The target is an ABM domain-containing protein from Bacteroidota, possibly just one domain of it. The site combines a helical surface with a neighbouring loop and the adjoining strand.

Target sequence: MYYPLIAKWTILPGNEVKAATALTKLAQDVNEKEPGTLLYMVHVPNFDEKSLPTPPSGEVIFWEIYENQDAFFKHLNGPIFKEFVKTYGSLFLSDFSNPPQVFMITEVLTQIEGFSRKAF

Starting nanobody: QVQLQESGGGLVQAGGSLRLSCTTSGFTSIFQVKSWFRQAPGEEREFVGAIDWGSGRTYYADSVKGRFTISRDNAKNTFYLQMNSLKTEDTAVYYCAAAFYLGSGGPRAEDYWYWGQGTQVTVSS

Structure prediction before any mutation:
Amino acid sequence: MYYPLIAKWTILPGNEVKAATALTKLAQDVNEKEPGTLLYMVHVPNFDEKSLPTPPSGEVIFWEIYENQDAFFKHLNGPIFKEFVKTYGSLFLSDFSNPPQVFMITEVLTQIEGFSRKAF
Amino acid sequence: QVQLQESGGGLVQAGGSLRLSCTTSGFTSIFQVKSWFRQAPGEEREFVGAIDWGSGRTYYADSVKGRFTISRDNAKNTFYLQMNSLKTEDTAVYYCAAAFYLGSGGPRAEDYWYWGQGTQVTVSS
């Protein structure tokens, strides 16, 4: 079971509050509408803590687990993600096409071992 | 900037052949799927065929299998639709389009992110 990945986007300066609000709704919609997405966690760096190295300003980190590769492809091409990028993509570093091609660093992973407590 | 531009449309007699080209630029590698759709007047856009850019694998609608072939030229960032044994029902505006990856549910127009402007193909009897 599983198609785990980390994705990283960059919020453009001045858009932090709008982006966080939009990303919150995105994650909620994915949870409600996309049962093939098993985990979808959106993070920004905690600048009150001592990370090494210091994270880039504007960094967003997505931790995502899909039940398989097909579920990931359905998310990427699906109406929720597509509409999110059409509506809010300009808040993020992109090529500024219409819709924007948001700059996404995506690292698909092989899980060596792991567990999830009860919310399991 | 992402660009898709079709060319090669025109008038052709039934039974004839025509090759369409789609020149692409500005895509990141995650837009692996390049496809042809067509639309006759008053109808919805219809999937014609796709190529997975990474693997080179091609997929076709049943209505065109055996008659149409998709190929690519990576050096030119171009993919082609070779249309043989053309029929009057092949008359349509042909679009090239791009999406992330193909899902198991098959290609649907709403899943495509970027579209060319279209090129008219007219097949006369």

All structures and binding changes here were computed, not measured. Numbering runs sequentially along each chain, with no antibody scheme, and residues are the binder's unless marked as the target's.

The starting design served as the initial lead. Its CDR3 lay against the helical surface, with Phe100 and Trp113 both touching target Phe81, while its N-terminus and CDR1 met the loop around target Ser97 and Gln101.

As a variant of the starting design, Phe31Ser+Phe100Leu+Tyr114Asp was a weaker predicted binder. The original rings had rested on target Gln101, the Leu76/Asn77/Phe81 patch and Pro99, respectively. The variant had no reliable placement, so lost aromatic packing is only a plausible explanation.

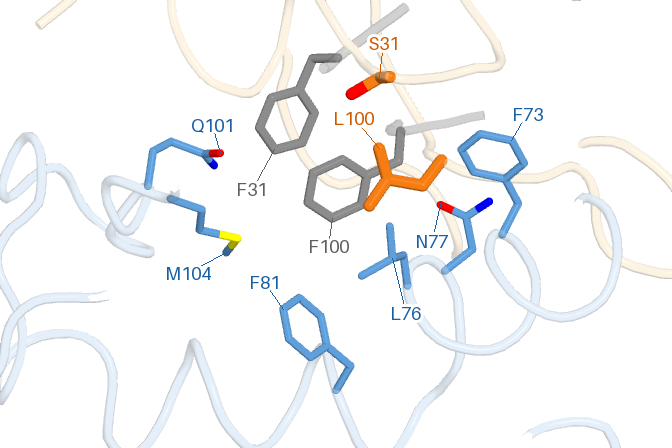
Phe100Leu and Phe31Ser near target Leu76, Phe81 and Gln101, with old side chains gray, new ones orange and target residues blue. In every panel, a dashed line is a polar contact in that particular model; the discussion ignores those that don't recur across predictions.

Versus the current lead, Phe27Ile was predicted to be the weaker binder. Phe27, in CDR1, had only grazed target Gln101, and the new arrangement was uncertain, so the contacts don't explain the loss.

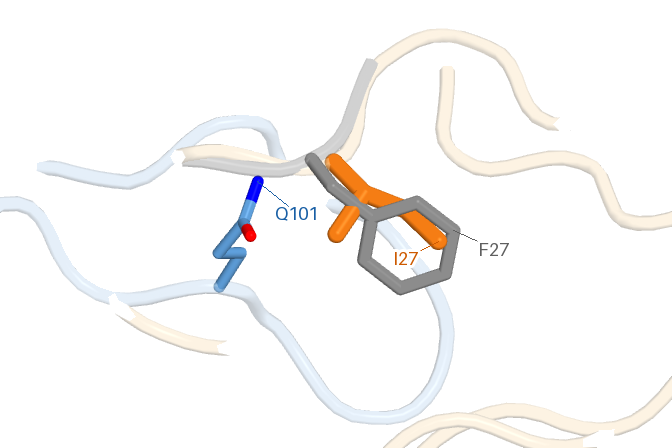
Phe27Ile beside target Gln101, overlaid on the lead's pose.

For Gly26Asn+Phe27Leu+Phe31Ile, predicted affinity fell. These CDR1 positions surrounded target Gln101, with Gly26 hydrogen-bonding through its backbone and Phe31 packing against it. Reshaping the loop may have disturbed that fit, though no dependable complex emerged.

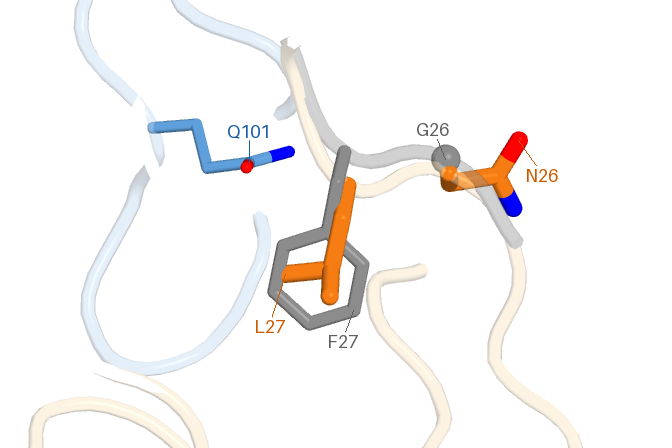
Gly26Asn and Phe27Leu beside target Gln101.

Swapped into the current lead, Tyr101Arg impaired modelled binding. Tyr101, in CDR3, had lain against target Phe73 and Leu76, its backbone bonded to target Asn77. Arginine's contacts were unresolved, but a charged group probably suits that greasy patch poorly.

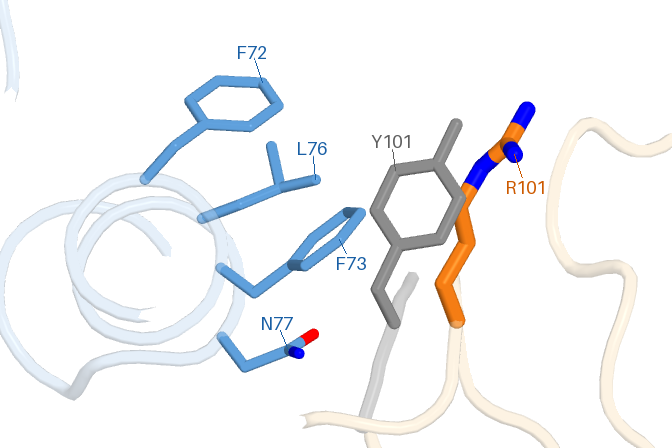
Tyr101Arg near target Phe73, Leu76 and Asn77.

In Ala99Tyr+Tyr101Asn+Tyr112Gln, predicted recognition of the target was poorer. Ala99 had just brushed target Asn77, and the Tyr112 backbone had bonded to target Lys82. Crowding at 99 or a polar amide at 101 could have hurt, but the geometry was too uncertain to tell.

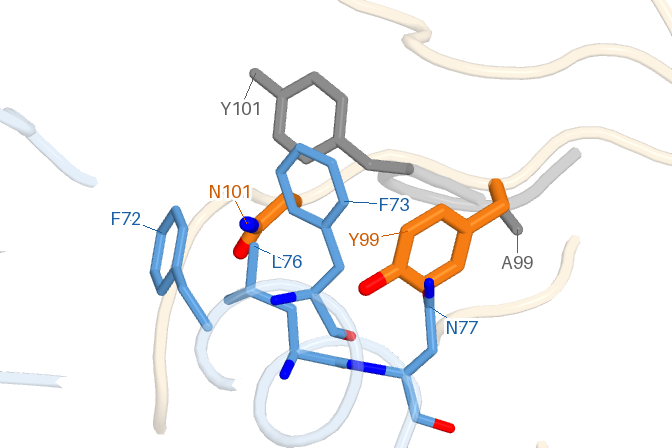
Tyr101Asn and Ala99Tyr superimposed on the lead's pose, near target Phe73, Leu76 and Asn77.

What Phe100Met+Ser104His+Trp113Gln did, basically, was reduce predicted binding. It removed the rings covering target Phe81, along with the serine hydroxyl bonded to target Asp70. With no trustworthy pose, any of these losses could be responsible.

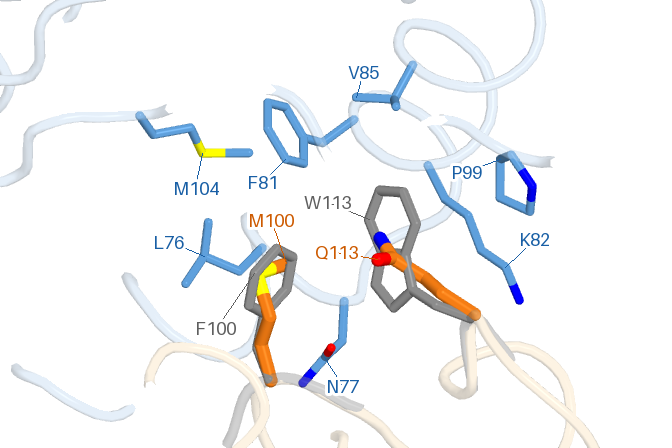
Trp113Gln and Phe100Met overlaid on the lead's pose, around target Asn77, Phe81 and Val85.

Phe100Met+Ala109Trp+Tyr114His was a weaker binder than the current lead in the model, and its orientation was unclear. Ala109 had made no lasting contact, whereas Tyr114 had packed on target Pro99 and bonded to its backbone. Histidine may fall short of that reach, and methionine lacks Phe100's flat face.

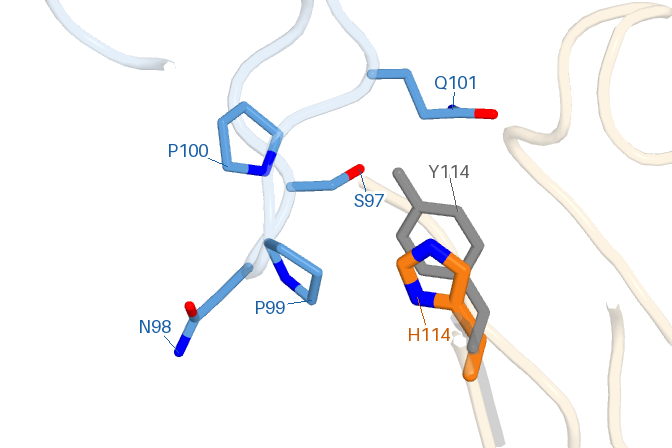
Tyr114His beside the target loop from Ser97 to Gln101.

Against the current lead, Tyr101Phe was expected to be the weaker binder. Only a hydroxyl was removed, and the hydrogen bond to target Asn77 had come from the backbone. The variant could not be placed reliably, and the old contacts offer no clear reason.

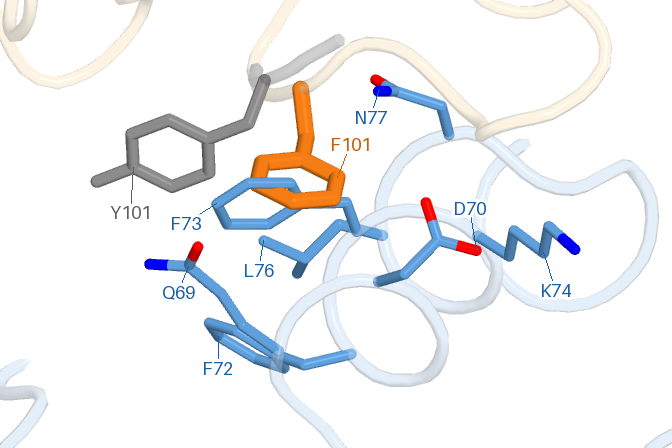
Tyr101Phe laid over the lead's pose, near target Phe73, Leu76 and Asn77.

For Gly103Ser, predicted affinity rose. Glycine at this CDR3 position had scarcely reached target Asp70 and Phe73, while serine packed against target Lys74. A small polar side chain plausibly suits that charged edge, and it may also steady the loop. This variant became the current lead.

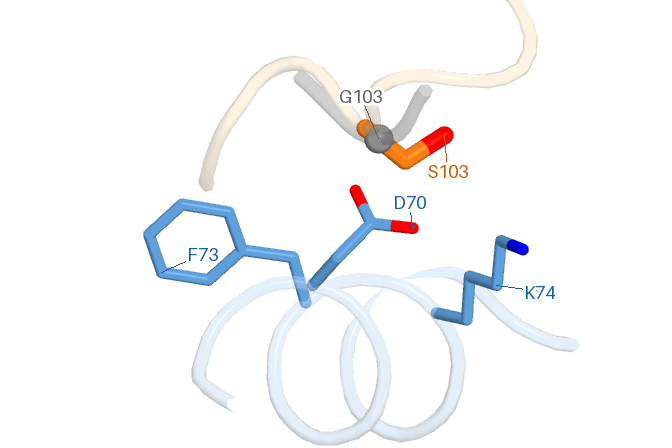
Gly103Ser beside target Asp70, Phe73 and Lys74.

Introduced into that lead, Ser103Gly+Pro107Tyr+Glu110Asp severely impaired modelled binding, leaving no credible pose. Pro107 had lacked a steady contact, and Glu110 had bonded to target Lys82 through its backbone. Giving up serine's packing on target Lys74 probably contributed, and losing proline may have loosened CDR3.

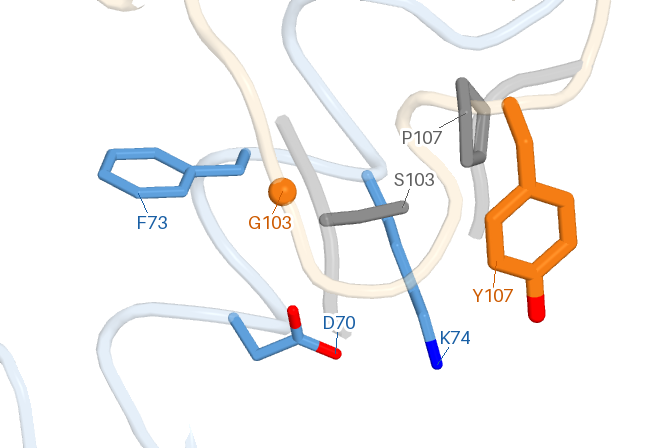
Ser103Gly and Pro107Tyr overlaid on the lead's pose, with target Asp70, Phe73 and Lys74.

In Thr28Pro+Phe100Met+Asp111Tyr, computed recognition was much poorer. Thr28 had bonded to target Gln101 through backbone and side chain, while Phe100 and Asp111 had touched target Asn77. Proline has neither a backbone NH nor a hydroxyl, making it a suspect, but the new contacts could not be established.

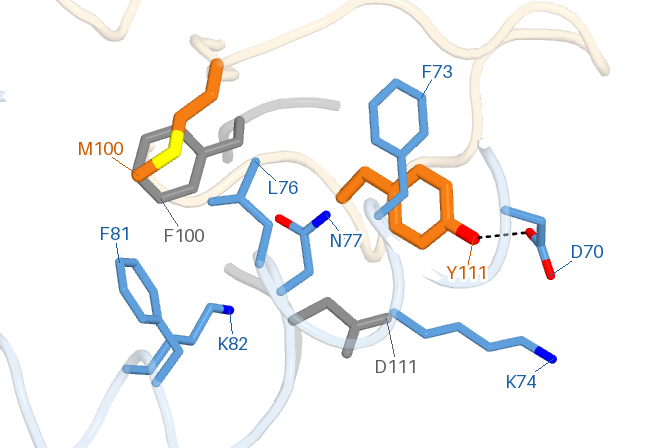
Phe100Met and Asp111Tyr near target Leu76, Asn77, Phe81 and Lys82.

What Thr28Ser+Tyr101Gly+Glu110Asp did was greatly boost predicted binding. These positions kept their backbone hydrogen bonds to target Gln101, Asn77 and Lys82, respectively, although the side-chain bond at 28 and the tyrosine's packing disappeared. Elsewhere, Ile30 gained contact with target Thr106, Ser104 bonded to target Lys74, and Tyr114 reached target Ser97.

Glycine may have let CDR3 settle into a fit worth more than the lost ring, but no variant isolated that change. The whole set was carried forward as the current lead.

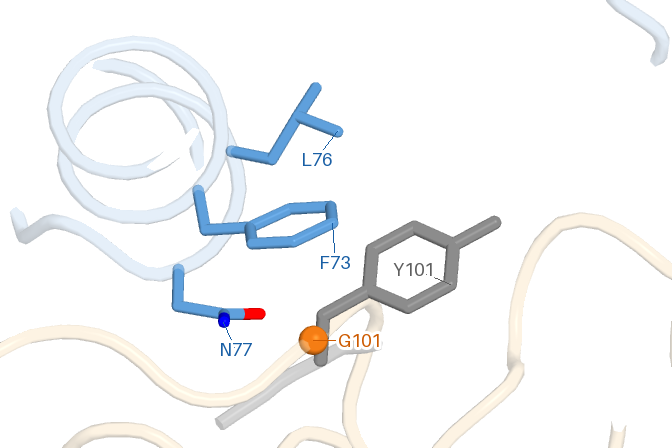
Tyr101Gly beside target Phe73, Leu76 and Asn77.

As a variant of this lead, Gly26Arg+Phe27Ile+Phe31Ile was predicted to be about equally effective, and it was not adopted. Arg26 kept the backbone bond to target Gln101, which both isoleucines merely skimmed. Phe31's packing was lost, as were the recent contacts with target Thr106 and Ser97. Since Phe27Ile alone had hurt earlier, its effect seems to depend on the surrounding sequence.

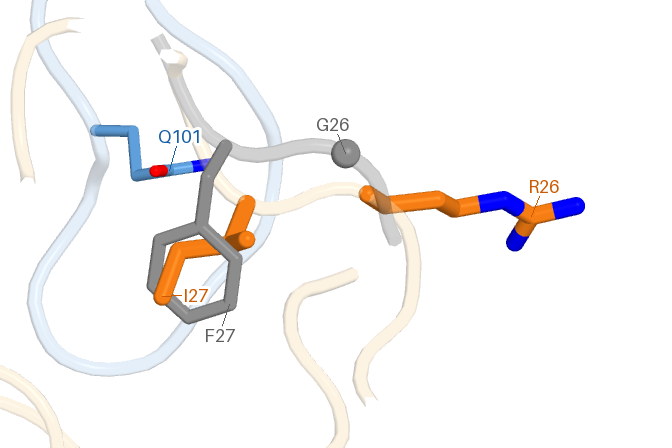
Gly26Arg and Phe27Ile beside target Gln101.

Versus the current lead, Phe27Lys+Ser104Gln+Tyr114Phe was by far the weaker predicted binder. It removed the Ser104 hydroxyl that served target Asp70 and Lys74, and the Tyr114 hydroxyl directed at the backbone of target Pro99. Those bonds may matter, though no settled structure was available to check.

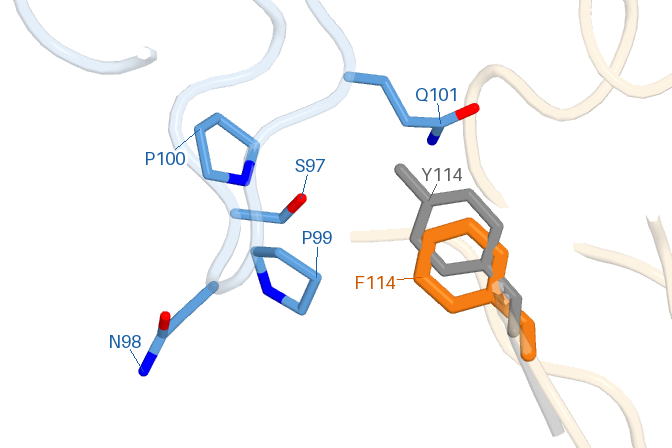
Tyr114Phe near target Ser97, Pro99 and Gln101.

For Gly101Asp+Ser104Asp+Tyr112Gly, computed affinity fell sharply, and the binding mode was unresolved. The original backbones had bonded to target Asn77, Asp70 and Lys82, respectively. Aspartate at 104 could repel target Asp70, while the other changes could alter the shape of CDR3.

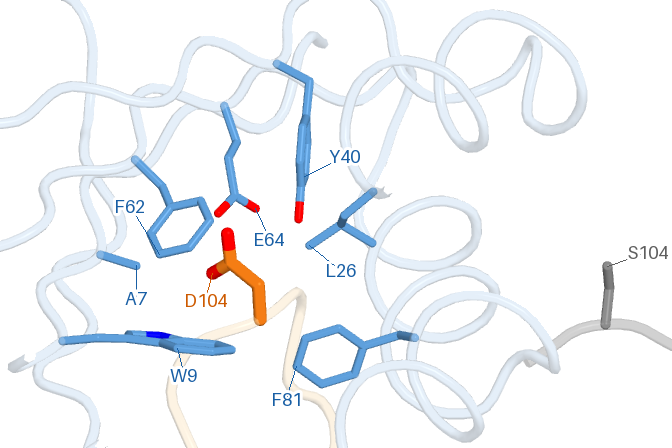
Ser104Asp superimposed on the lead's pose, with target Trp9, Tyr40, Phe62 and Glu64 among the residues drawn.

Swapped into the current lead, Gln32Asn strongly impaired predicted binding. Neither residue held a steady target contact, so the contacts don't account for this. An indirect effect on CDR1 shape is possible.

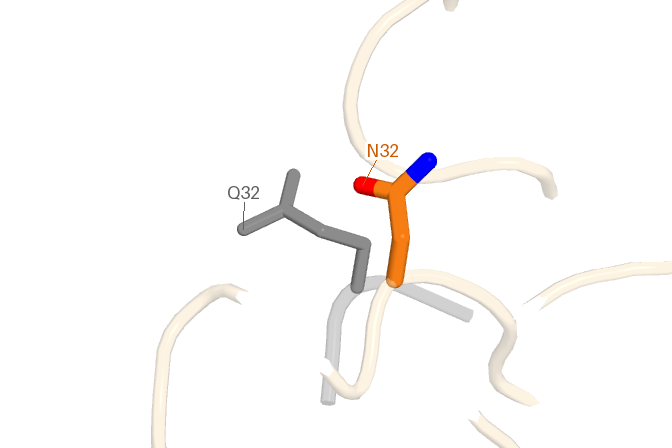
Gln32Asn, with no target residue close enough to draw.

In Ile30Asn+Val33Ala+Asp111Glu, predicted recognition was better. Asn30 only grazed target Met104 and Thr106, giving up isoleucine's packing on the latter. Position 33 remained without a steady contact, and Glu111 leaned on target Asn77 as aspartate had. Ser28 gained a side-chain hydrogen bond to target Gln101, suggesting a small CDR1 adjustment that can't be assigned to one change. This variant became the current lead.

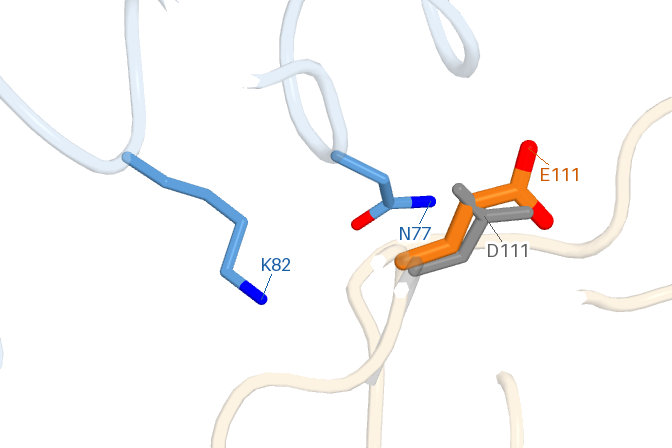
Asp111Glu beside target Asn77 and Lys82.

The effect of Ser103Asn+Tyr112Leu+Trp113Leu was to reduce modelled binding drastically. Trp113 had bonded to target Asn77 and the backbone of target Leu76, while packing across target Phe81, Lys82, Val85 and Pro99. A leucine side chain can neither make those bonds nor span that area. Still, the pose was indeterminate, and the contacts of Ser103 with target Lys74 and Tyr112 with target Lys82 may also have suffered.

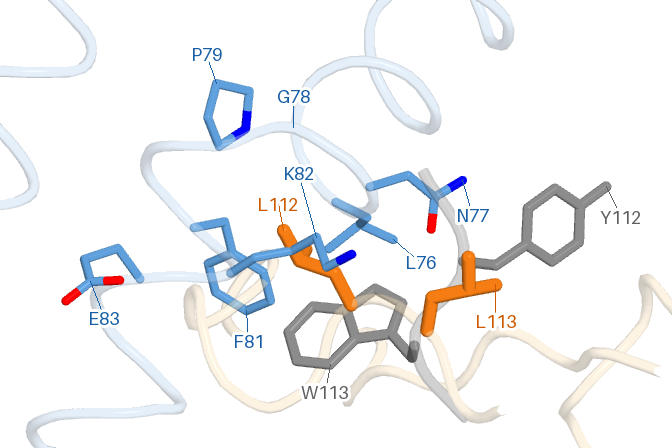
Trp113Leu and Tyr112Leu overlaid on the lead's pose, near target Leu76, Asn77, Phe81 and Lys82.

The best design overall was Thr28Ser+Ile30Asn+Val33Ala+Tyr101Gly+Gly103Ser+Glu110Asp+Asp111Glu. It had a confidently modelled interface and was predicted to bind far better than the start.

Final sequence: QVQLQESGGGLVQAGGSLRLSCTTSGFSSNFQAKSWFRQAPGEEREFVGAIDWGSGRTYYADSVKGRFTISRDNAKNTFYLQMNSLKTEDTAVYYCAAAFGLSSGGPRADEYWYWGQGTQVTVSS

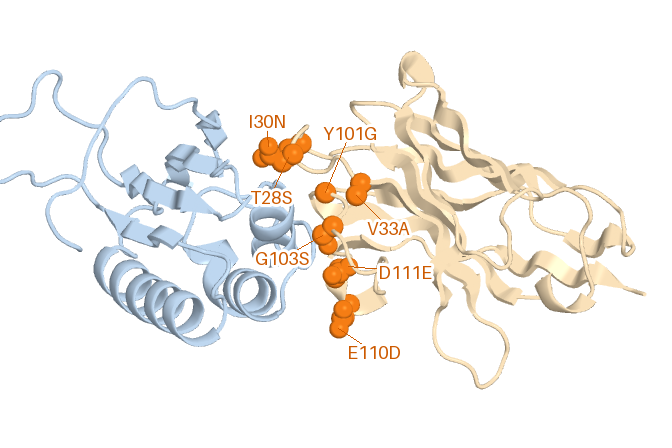
The final complex, with the target pale blue, the binder pale orange and side chains that differ from the start as orange spheres.

For this target, the predictions favor an aromatic core: Phe100 over target Leu76, Phe81 and Met104, Trp113 bridging helix and loop, and Tyr114 against target Pro99. Beside target Asp70 and Lys74, they favor small hydroxyl side chains at 103 and 104. Of these preferences, only Ser103 was tested alone.

Much of the remaining interface runs through the binder's backbone, from Val2 to target Ser97, Gly26 and Ser28 to target Gln101, Gly101 to target Asn77, and Asp110 and Tyr112 to target Lys82. Loop shape therefore probably counts alongside side-chain chemistry. Glycine at 101 did well in combination, whereas arginine or phenylalanine in place of tyrosine did not.

The predictions argue against stripping the core aromatics, putting bulk or negative charge at 104, or placing proline at 28, although each was seen only with other changes. They also favor keeping Gln32, even though it made no steady contact with the target.